# Reshaping an antibody Fv against a YlxR family protein

The target is a YlxR family protein from Eubacteriales, possibly a single domain of it: MTLRQVPQRTCVGCRGTFPQKQLLRIAAKGPGGVSLDLTQKMPGRGAYLCYSEECLEKAKKRQSLQRALRCPLPEIIWIEIDQAVKSAHKREE

The starting binder is an antibody Fv: VH: EVQLVESGGGLVQPGGSLRLSCAASGFTLDDGFIHWVRQAPGKGLEWVASIITYRDFSYYADSVKGRFTISADTSKNTAYLQMNSLRAEDTAVYYCARRVFLGSPDGGYGLDYWGQGTLVTVSS VL: DIQMTQSPSSLSASVGDRVTITCRASQSVSNYLAWYQQKPGKAPKLLIYSASTLQSGVPSRFSGSRSGTDFTLTISSLQPEDFATYYCQQYGYIPLTFGQGTKVEIK

Computed backbone of the complex, before any changes:
């Protein structure tokens, strides 16, 4: 077996560094706009967020996702992010 | 096989009430979105209400706020639209529809599954 | 609220024609736009989401594009089964809003 270094990314909410697999990725794909990327493999600019309501609220207040992605985030995307954060939290418990 | 089946439509007088049901099969409502969209006879589509079933979070079109309540019973895998104080302009075929779930590798964002619709007629 | 204005309201075309339907948003919706096909007596069917992404199972003669607040649905070679009414819908802002529809009739 070969041990591999797991990619690290920074949460735009708390600014902590975590393994990429532990974070929600939001991708801004080319002209197609913003999308959640649960695969971690979608092309485009990425921003990362802990599956934490506290981190989501910090990111909203500071507009961290919009700045990291360099595009606006419509209301429906915020609702989808919120659901992803809360659904993952339930599964982990 | 994903299916949505509406029921509960019918003829009702103005001021009356109806409860529509949207029974889901082939997927679970426990972390999904359900929408109600209506279509008056000979007219276009109008969004009515949505629920995020996991959080019991709902939101409504202005034309129905205070009169309609969307809910879900995840144990029965069914969403509901309680319609009170019905008016003639609420006459329509009512569809339930879902968005593609978050967590799918495809990540789609349209209303990809629709029920057959149920007719609500509000008439004196 | 964001108004979605479709044009034309209806059109007649022959099998094999290229058909173009446009939809204008009253303000930017980014790429959060879907196109639906509805045949008489049936529920709408999703054709395109994210302005230009073709839904699985939809024929490749359908395509979508965006220029600013203007969106276009194109049928490259109209087929008899494409007789229907087409709706655009923005889904980036609440309330969710539809265009008024475009009826496509086959000559």
């Amino acid at each position: 077996m070969t041990l591999r270094q797991v990619p690290q990314r920074t949460c735009v909410g708390c600014r902590g560094t975590f393994p990429q697999k532990q974070l929600l990725r939001i991708a801004a794909k080319g002209p197609g706009g913003v999308s959640l990327d649960l695969t971690q493999k979608m092309p485009g600019r990425g921003a990362y967020l802990c599956y934490s309501e506290e981190c989501l609220e910090k990111a909203k207040k500071r507009q961290s996702l919009q700045r990291a992605l360099r595009c606006p985030l419509p209301e429906i995307i915020w609702i989808e992010i919120d659901q992803a954060v809360k659904s993952a939290h339930k599964r982990e418990e | 096989e994903v299916q949505l089946v509406e029921s509960g439509g019918g003829l009702v007088q103005p001021g009356g009430s109806l409860r529509l049901s949207c029974a889901a099969s082939g997927f679970t409502l426990d972390d999904g979105f359900i929408h109600w969209v209506r279509q008056a006879p000979g007219k276009g589509l109008e969004w009515v209400a949505s629920i995020i079933t996991y959080r019991d979070f709902s939101y409504y079109a202005d034309s129905v706020k205070g009169r309609f309540t969307i809910s879900a019973d995840t144990s029965k895998n069914t969403a509901y639209l309680q319609m009170n104080s019905l008016r003639a302009e609420d006459t329509a075929v009512y569809y339930c529809a879902r968005r593609v779930f978050l967590g799918s590798p495809d990540g789609g964002y349209g209303l990809d599954y629709w029920g057959q619709g149920t007719l609500v007629t509000v008439s004196s | 609220d964001i108004q979605m204005t479709q044009s034309p309201s209806s059109l007649s075309a022959s099998v094999g024609d290229r058909v173009t339907i446009t939809c204008r948003a009253s303000q930017s919706v980014s790429n959060y736009l879907a196109w639906y096909q509805q045949k008489p007596g049936k529920a709408p069917k999703l054709l395109i989401y994210s302005a230009s992404t073709l839904q699985s199972g939809v024929p490749s003669r359908f395509s979508g594009s965006r220029s600013g607040t203007d969106f276009t649905l194109t049928i490259s070679s109209l087929q008899p089964e494409d007789f229907a009414t087409y709706y655009c819908q923005q889904y980036g802002y609440i309330p969710l809003t539809f265009g008024q529809g475009t009826k496509v009739e086959i000559k």

The site in question spans a helical face from E75 to K90, the preceding L73 and P74, nearby E53, and a loop and short strand from G32 to T39. Target residues carry no prefix, while H: and L: mark the antibody's heavy and light chains, each numbered sequentially.

All structures and outcomes here are computed, and none is measured. Each variant is compared with the template, the best design so far. At first this is the starting Fv, which cannot be placed reliably on the target.

## H:R55K, L:S30V and L:G92L

A conservative swap in CDR-H2, with new aliphatic side chains in CDR-L1 and CDR-L3, is predicted to destabilize the complex. Neither template nor variant docks convincingly, so contacts cannot say why.

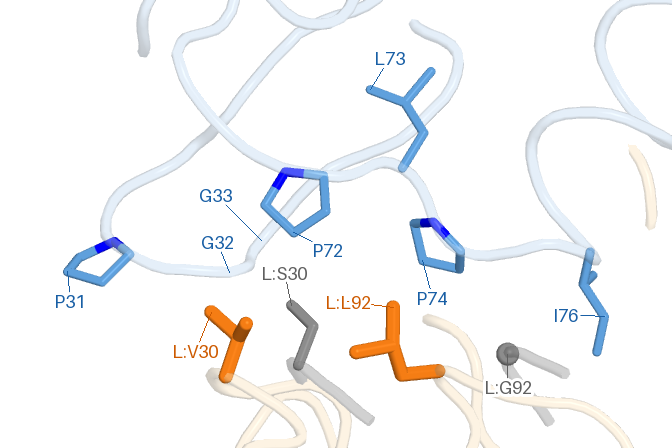
L:G92L and L:S30V near G32, P74 and I76, with old side chains gray, new ones orange and target residues blue. Throughout, dashed lines are the polar contacts of just the one model drawn; some don't hold up in repeat predictions, and the text doesn't count them.

## H:R55Y, L:Y32M and L:G92S

These swaps, in the same loops, are also predicted to destabilize the complex. They remove a charge, an aromatic ring and a flexible glycine, but the placement remains too uncertain to interpret.

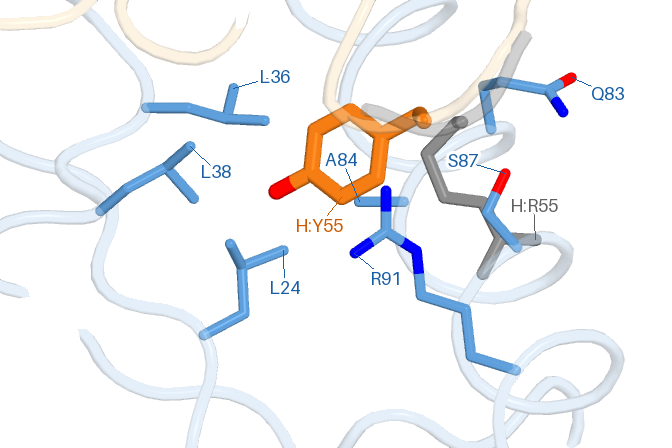
H:R55Y near L38, Q83 and S87, with the old binder laid onto the new pose.

## H:F33V, L:Y32T and L:Y93H

Shrinking aromatics in CDR-H1, CDR-L1 and CDR-L3 has a destabilizing predicted effect. There is still no dependable interface to explain it, and the starting Fv remains the template.

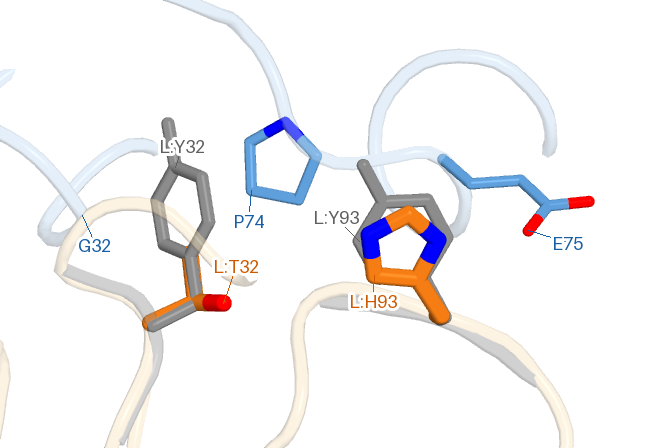
L:Y32T and L:Y93H near G32, P74 and E75, with the old binder laid onto the new pose.

## H:R99Y, H:Y109R and L:S30D

Exchanging arginine and tyrosine within CDR-H3 and adding an aspartate to CDR-L1 is predicted to stabilize the complex. A defined pose emerges. H:Y99 rests against I76 and hydrogen-bonds to E80, plausibly suiting a surface where hydrophobic and acidic groups adjoin. L:D30 lies against G32 and P74, while H:R109 makes no lasting contact. Their contributions cannot be separated, and all three enter the template.

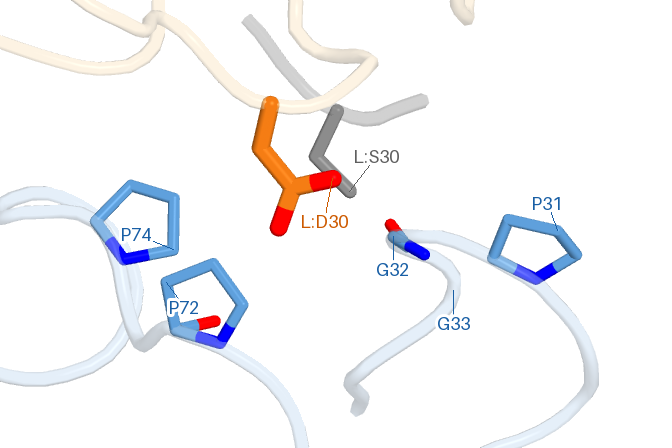
L:S30D beside G32, G33 and P74.

## H:I52L, H:Y54N and L:Y32T

These CDR-H2 and CDR-L1 swaps leave predicted stability about the same. H:L52 sits more snugly against I79 and Q83 than the isoleucine, and H:N54 replaces a tyrosine that only grazes the helix. L:T32 keeps P74 but loses the tyrosine's contacts with I76, I77 and the V34 backbone. Gains and losses may cancel, and the template stays.

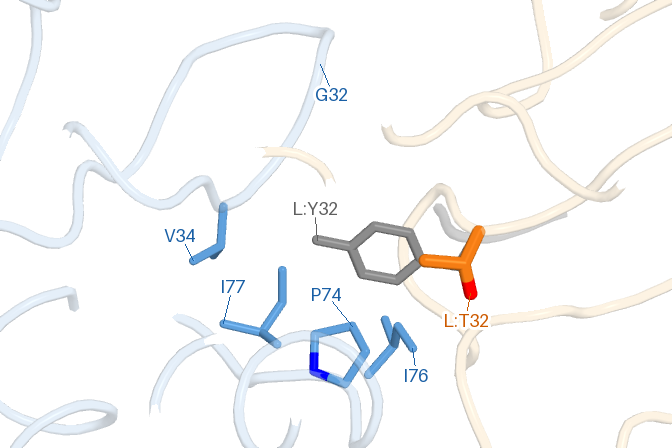
L:Y32T near V34, P74, I76 and I77.

## H:Y54R, H:L102F and L:Y93R

Arginines in CDR-H2 and CDR-L3, with a phenylalanine in CDR-H3, make little difference to predicted stability. H:F102 keeps the leucine's contacts with E80 and extends to S35 and I77. However, H:R54 reaches S87 at the cost of approaching the like-charged R91, and L:R93 gives up most of the tyrosine's contact with P74 and E75. None is kept.

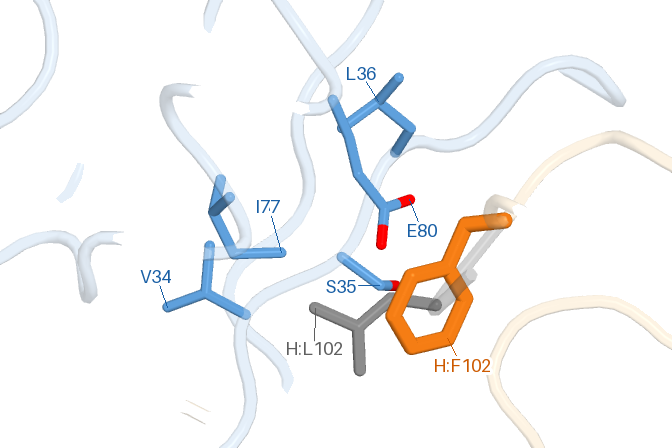
H:L102F beside S35, I77 and E80.

## H:I52Y and H:D106S

A tyrosine in CDR-H2 and a serine in CDR-H3 are predicted to stabilize the complex greatly. Where the isoleucine only brushes I79 and Q83, H:Y52 lies against both and D82, hydrogen-bonding to D82 and Q83. H:S106 makes light contact with L36 and E80, and removing the previously unengaged aspartate may ease repulsion near E80.

The pose shifts too. H:D31 forms a salt bridge with K86 and the H:D30 backbone bonds to Q83 and K86, although H:L102 leaves E80. The swaps share the credit, and both are carried forward.

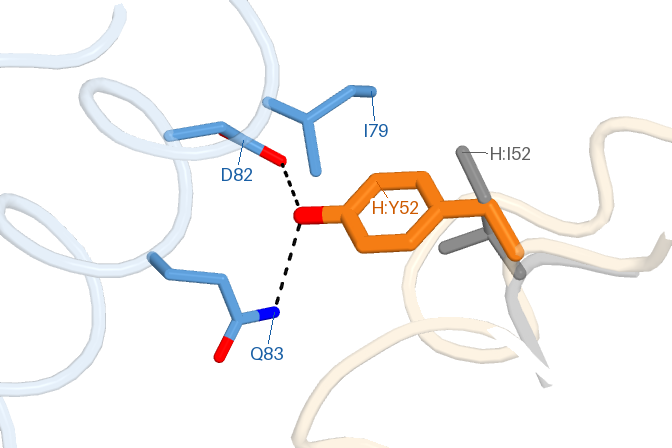
H:I52Y against I79, D82 and Q83, with the old binder laid onto the new pose.

## H:S104D and L:N31Q

Predicted stability hardly moves with these swaps in CDR-H3 and CDR-L1. H:D104 has less contact with L38 than the serine, and L:Q31 skims G32 just as the asparagine does. Both positions look peripheral, and the template is unchanged.

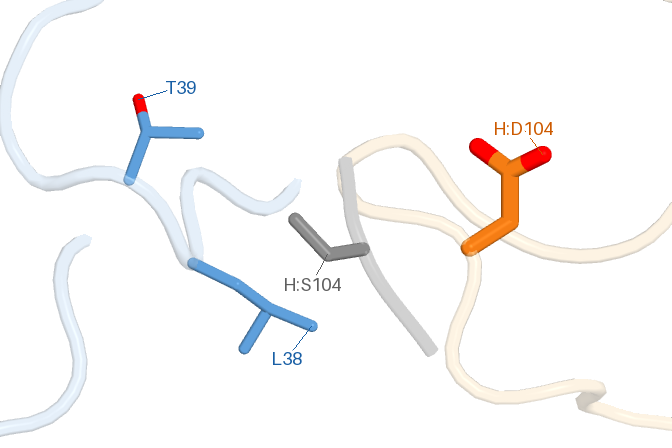
H:S104D near L38 and T39.

## H:F33I, L:Y32N and L:Y91L

Removing aromatic rings from CDR-H1, CDR-L1 and CDR-L3 is predicted to destabilize the complex severely. The pose becomes unreliable. In the template, H:F33 touches I79 and L:Y91 grazes I76, while L:Y32 covers P74, I76 and E80 and hydrogen-bonds to E80. L:Y32 has most to lose, though this variant does not isolate it.

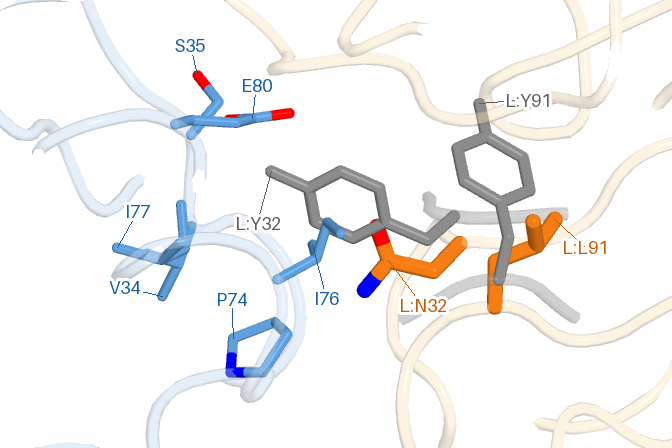
L:Y32N and L:Y91L near P74, I76 and E80, with the variant laid onto the template's pose.

## H:Y54D and L:Y32H

Replacing these CDR-H2 and CDR-L1 tyrosines brings a large predicted destabilization. No clear docking survives. H:Y54 now lies against D82 and K86, so an aspartate could be repelled by D82. Histidine at L:32 keeps a ring but may be too short to reach E80.

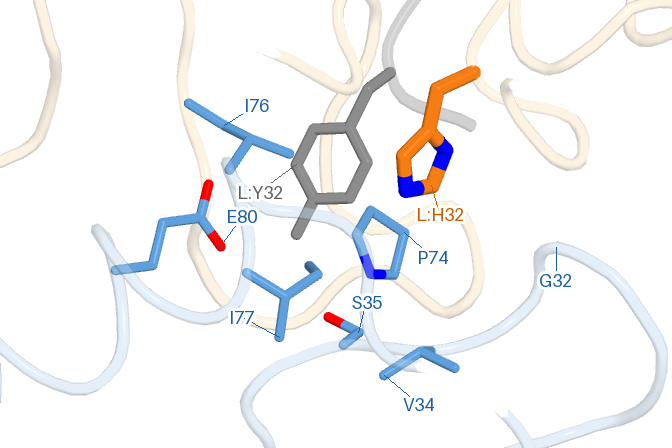
L:Y32H near P74, I76 and E80.

## L:Y91P and L:Y93F

This CDR-L3 pair is predicted to destabilize the complex markedly. L:P91 brushes I76 as the tyrosine does, while L:F93 keeps P74 but trades E75 for L73. The pose shifts, giving H:R109 a salt bridge with E80 but breaking the H:D30 backbone bonds to Q83 and K86. Proline may distort the loop, although the missing L:Y93 hydroxyl could also matter.

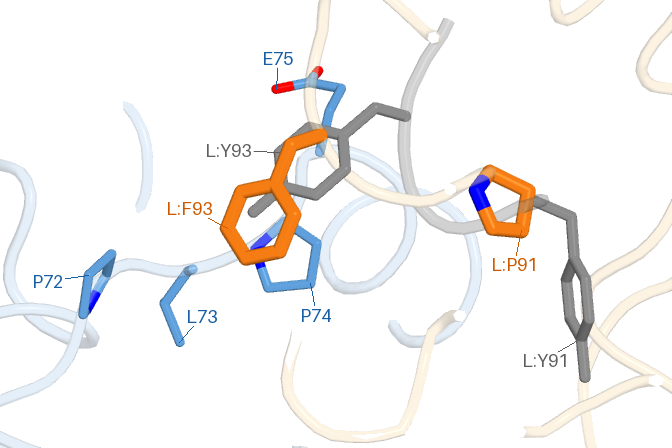
L:Y93F and L:Y91P near L73, P74 and E75.

## H:Y54K, H:G107N and L:Y93R

With these swaps in CDR-H2, CDR-H3 and CDR-L3, the complex is predicted to be much less stable. Its geometry becomes uncertain. Lysine at H:54 could repel K86, asparagine could crowd the spot where H:G107 skims E80, and L:93 loses its ring against P74 and E75. L:Y93R appeared in a neutral variant earlier, but before the template's pose shifted.

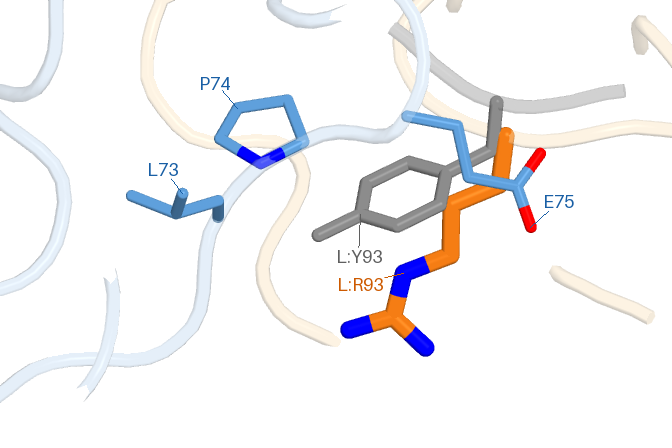
L:Y93R near L73, P74 and E75, with the variant laid onto the template's pose.

## H:F33H, H:F101Y and L:Y32R

Making CDR-H1, CDR-H3 and CDR-L1 more polar in this way is predicted to destabilize the complex strongly. The Fv no longer has a settled placement. Histidine is probably a poorer partner for I79, and a hydroxyl may not fit where H:F101 meets L36, E80, Q83 and A84. Arginine at L:32 could pair with E80, but lacks the ring that covers P74 and I76.

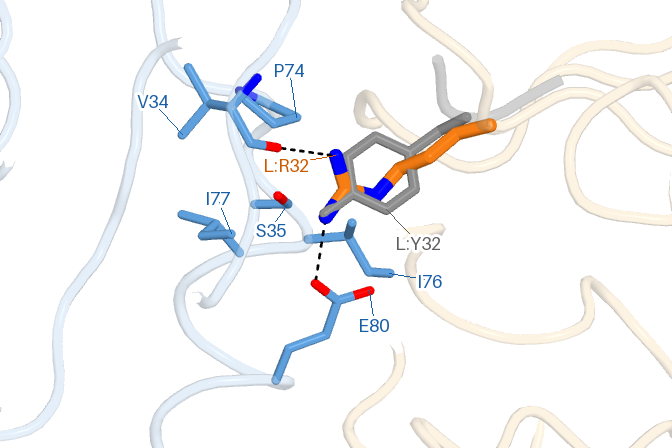
L:Y32R near P74, I76 and E80.

## H:Y99V and L:Y93N

Smaller side chains in CDR-H3 and CDR-L3 cause a steep predicted loss of stability. The pose is again unresolved. Valine cannot reproduce the H:Y99 hydrogen bond to E80 and offers I76 less surface, while asparagine likely covers less of P74 and E75. Either could be responsible.

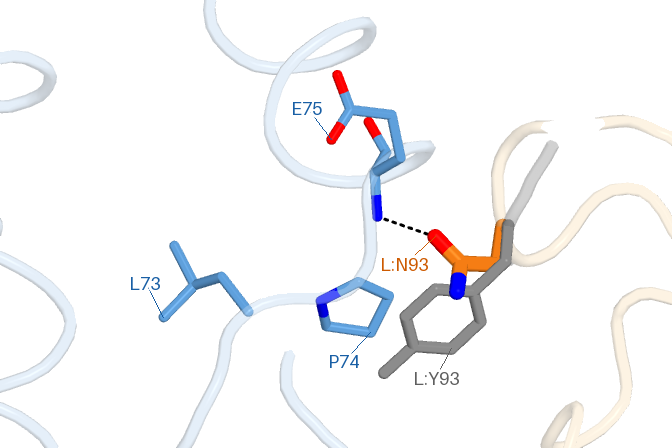
L:Y93N near L73, P74 and E75.

## H:Y52H and H:R55L

These CDR-H2 swaps are predicted to destabilize the complex substantially. No trustworthy pose remains. In the template, H:R55 forms salt bridges with E53 and D82, which leucine cannot do, and histidine may fall short of the H:Y52 bonds to D82 and Q83. Together they probably dismantle the network around D82.

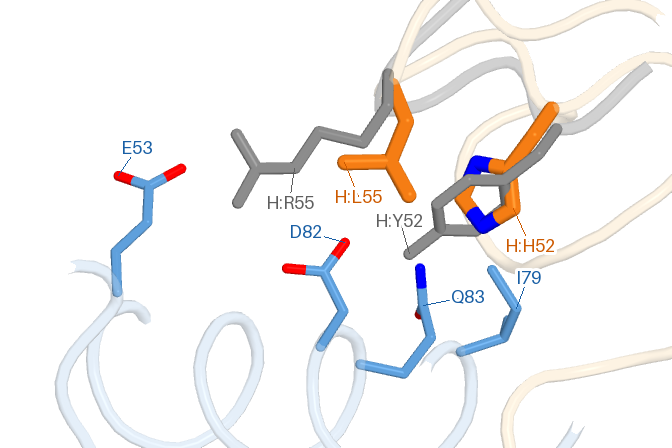
H:R55L and H:Y52H near E53, D82 and Q83, with the variant laid onto the template's pose.

## H:G103T, H:S104V and L:I94F

Beta-branched residues in CDR-H3 and a phenylalanine in CDR-L3 are predicted to stabilize the complex. L:F94 preserves the isoleucine's backbone bond to E75 and adds hydrophobic contact with I79. H:T103, like the glycine, only grazes L38, and H:V104 trades the serine's firmer contact there for a light touch on L38 and T39.

Elsewhere H:Y59 reaches I79, H:L102 reaches L38 and H:D31 pairs with K90, while H:D30 loses its bond to Q83. Better burial of I79 is a plausible explanation, though no swap is tested alone. All three join the template.

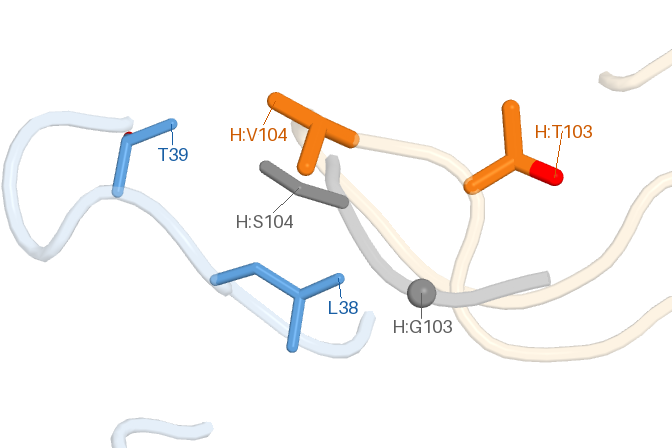
H:S104V and H:G103T beside L38 and T39.

## H:F33L, L:G92A and L:L96M

These nonpolar swaps in CDR-H1 and CDR-L3 leave predicted stability essentially level. H:L33 retains I79 but loses I76, which L:M96 now brushes where the leucine made no lasting contact. L:A92 keeps the glycine's backbone bonds to E75 and I76. The template stays.

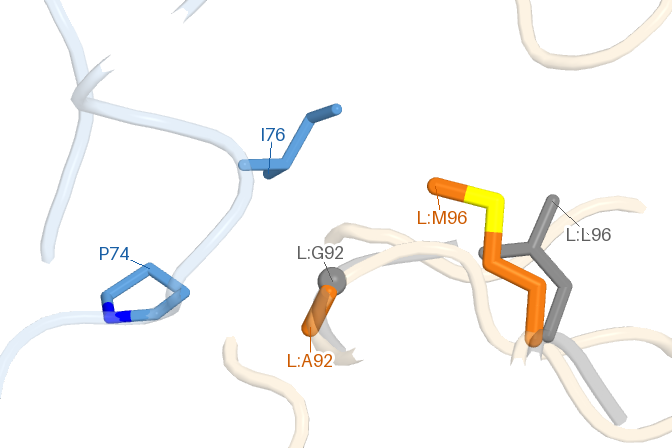
L:G92A and L:L96M near P74 and I76.

## L:Y32N and L:G92A

Pairing these CDR-L1 and CDR-L3 swaps is predicted to destabilize the complex sharply. L:N32 loses the tyrosine's whole hold on P74, I76 and E80. L:A92 no longer bonds to the E75 and I76 backbone, and H:G108 lets go of E80. Since alanine kept its bonds in the preceding variant, losing L:Y32 is the likelier cause.

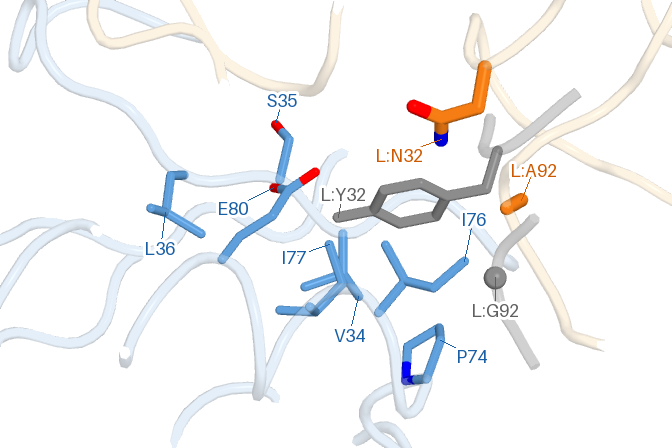
L:Y32N and L:G92A near P74, I76 and E80.

## The resulting design and what the target favors

The best design carries H:I52Y, H:R99Y, H:G103T, H:S104V, H:D106S, H:Y109R, L:S30D and L:I94F: VH: EVQLVESGGGLVQPGGSLRLSCAASGFTLDDGFIHWVRQAPGKGLEWVASIYTYRDFSYYADSVKGRFTISADTSKNTAYLQMNSLRAEDTAVYYCARYVFLTVPSGGRGLDYWGQGTLVTVSS VL: DIQMTQSPSSLSASVGDRVTITCRASQSVDNYLAWYQQKPGKAPKLLIYSASTLQSGVPSRFSGSRSGTDFTLTISSLQPEDFATYYCQQYGYFPLTFGQGTKVEIK

It has a confidently modelled interface and is predicted to form a far more stable complex than the starting Fv.

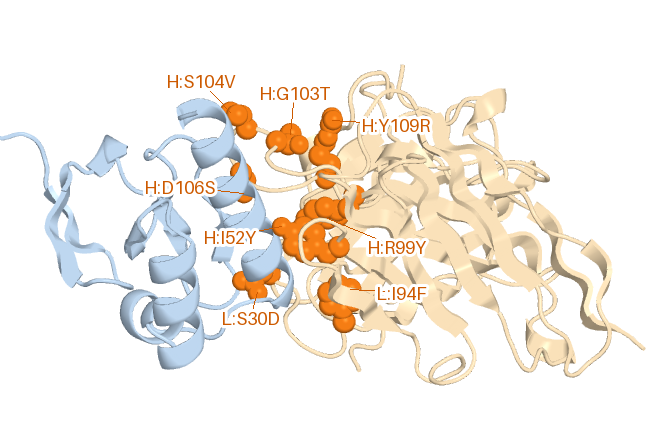
The whole final complex, with the target pale blue, the binder pale orange and side chains that differ from the start as orange spheres.

The predictions favor aromatic cover over P74, I76 and I79, with hydroxyls reaching the polar residues alongside. Tyrosines at L:32 and H:99 bond to E80, and one at H:52 bonds to D82 and Q83. L:Y93 covers P74 and E75, while H:F33, H:Y59, H:F101 and L:F94 surround I79. Leucine appears tolerable at H:33.

Charge is best matched locally, with H:R55 facing E53 and D82, and H:D31 facing K86 and K90. H:Y54 lies against both D82 and K86, where either charge risks repulsion.

Backbone bonds complete the modelled interface. L:G92 and L:F94 hold the start of the helix, H:G108 meets E80, and H:P105 and H:S106 engage L38 and L36. L:D30 and framework L:R66 bond to the backbone from G32 to V34.

In this pose, the predictions argue against replacing the central tyrosines, especially L:Y32, removing the H:55 charge or putting proline at L:91. Because every variant combines swaps, these preferences for individual positions remain inferences.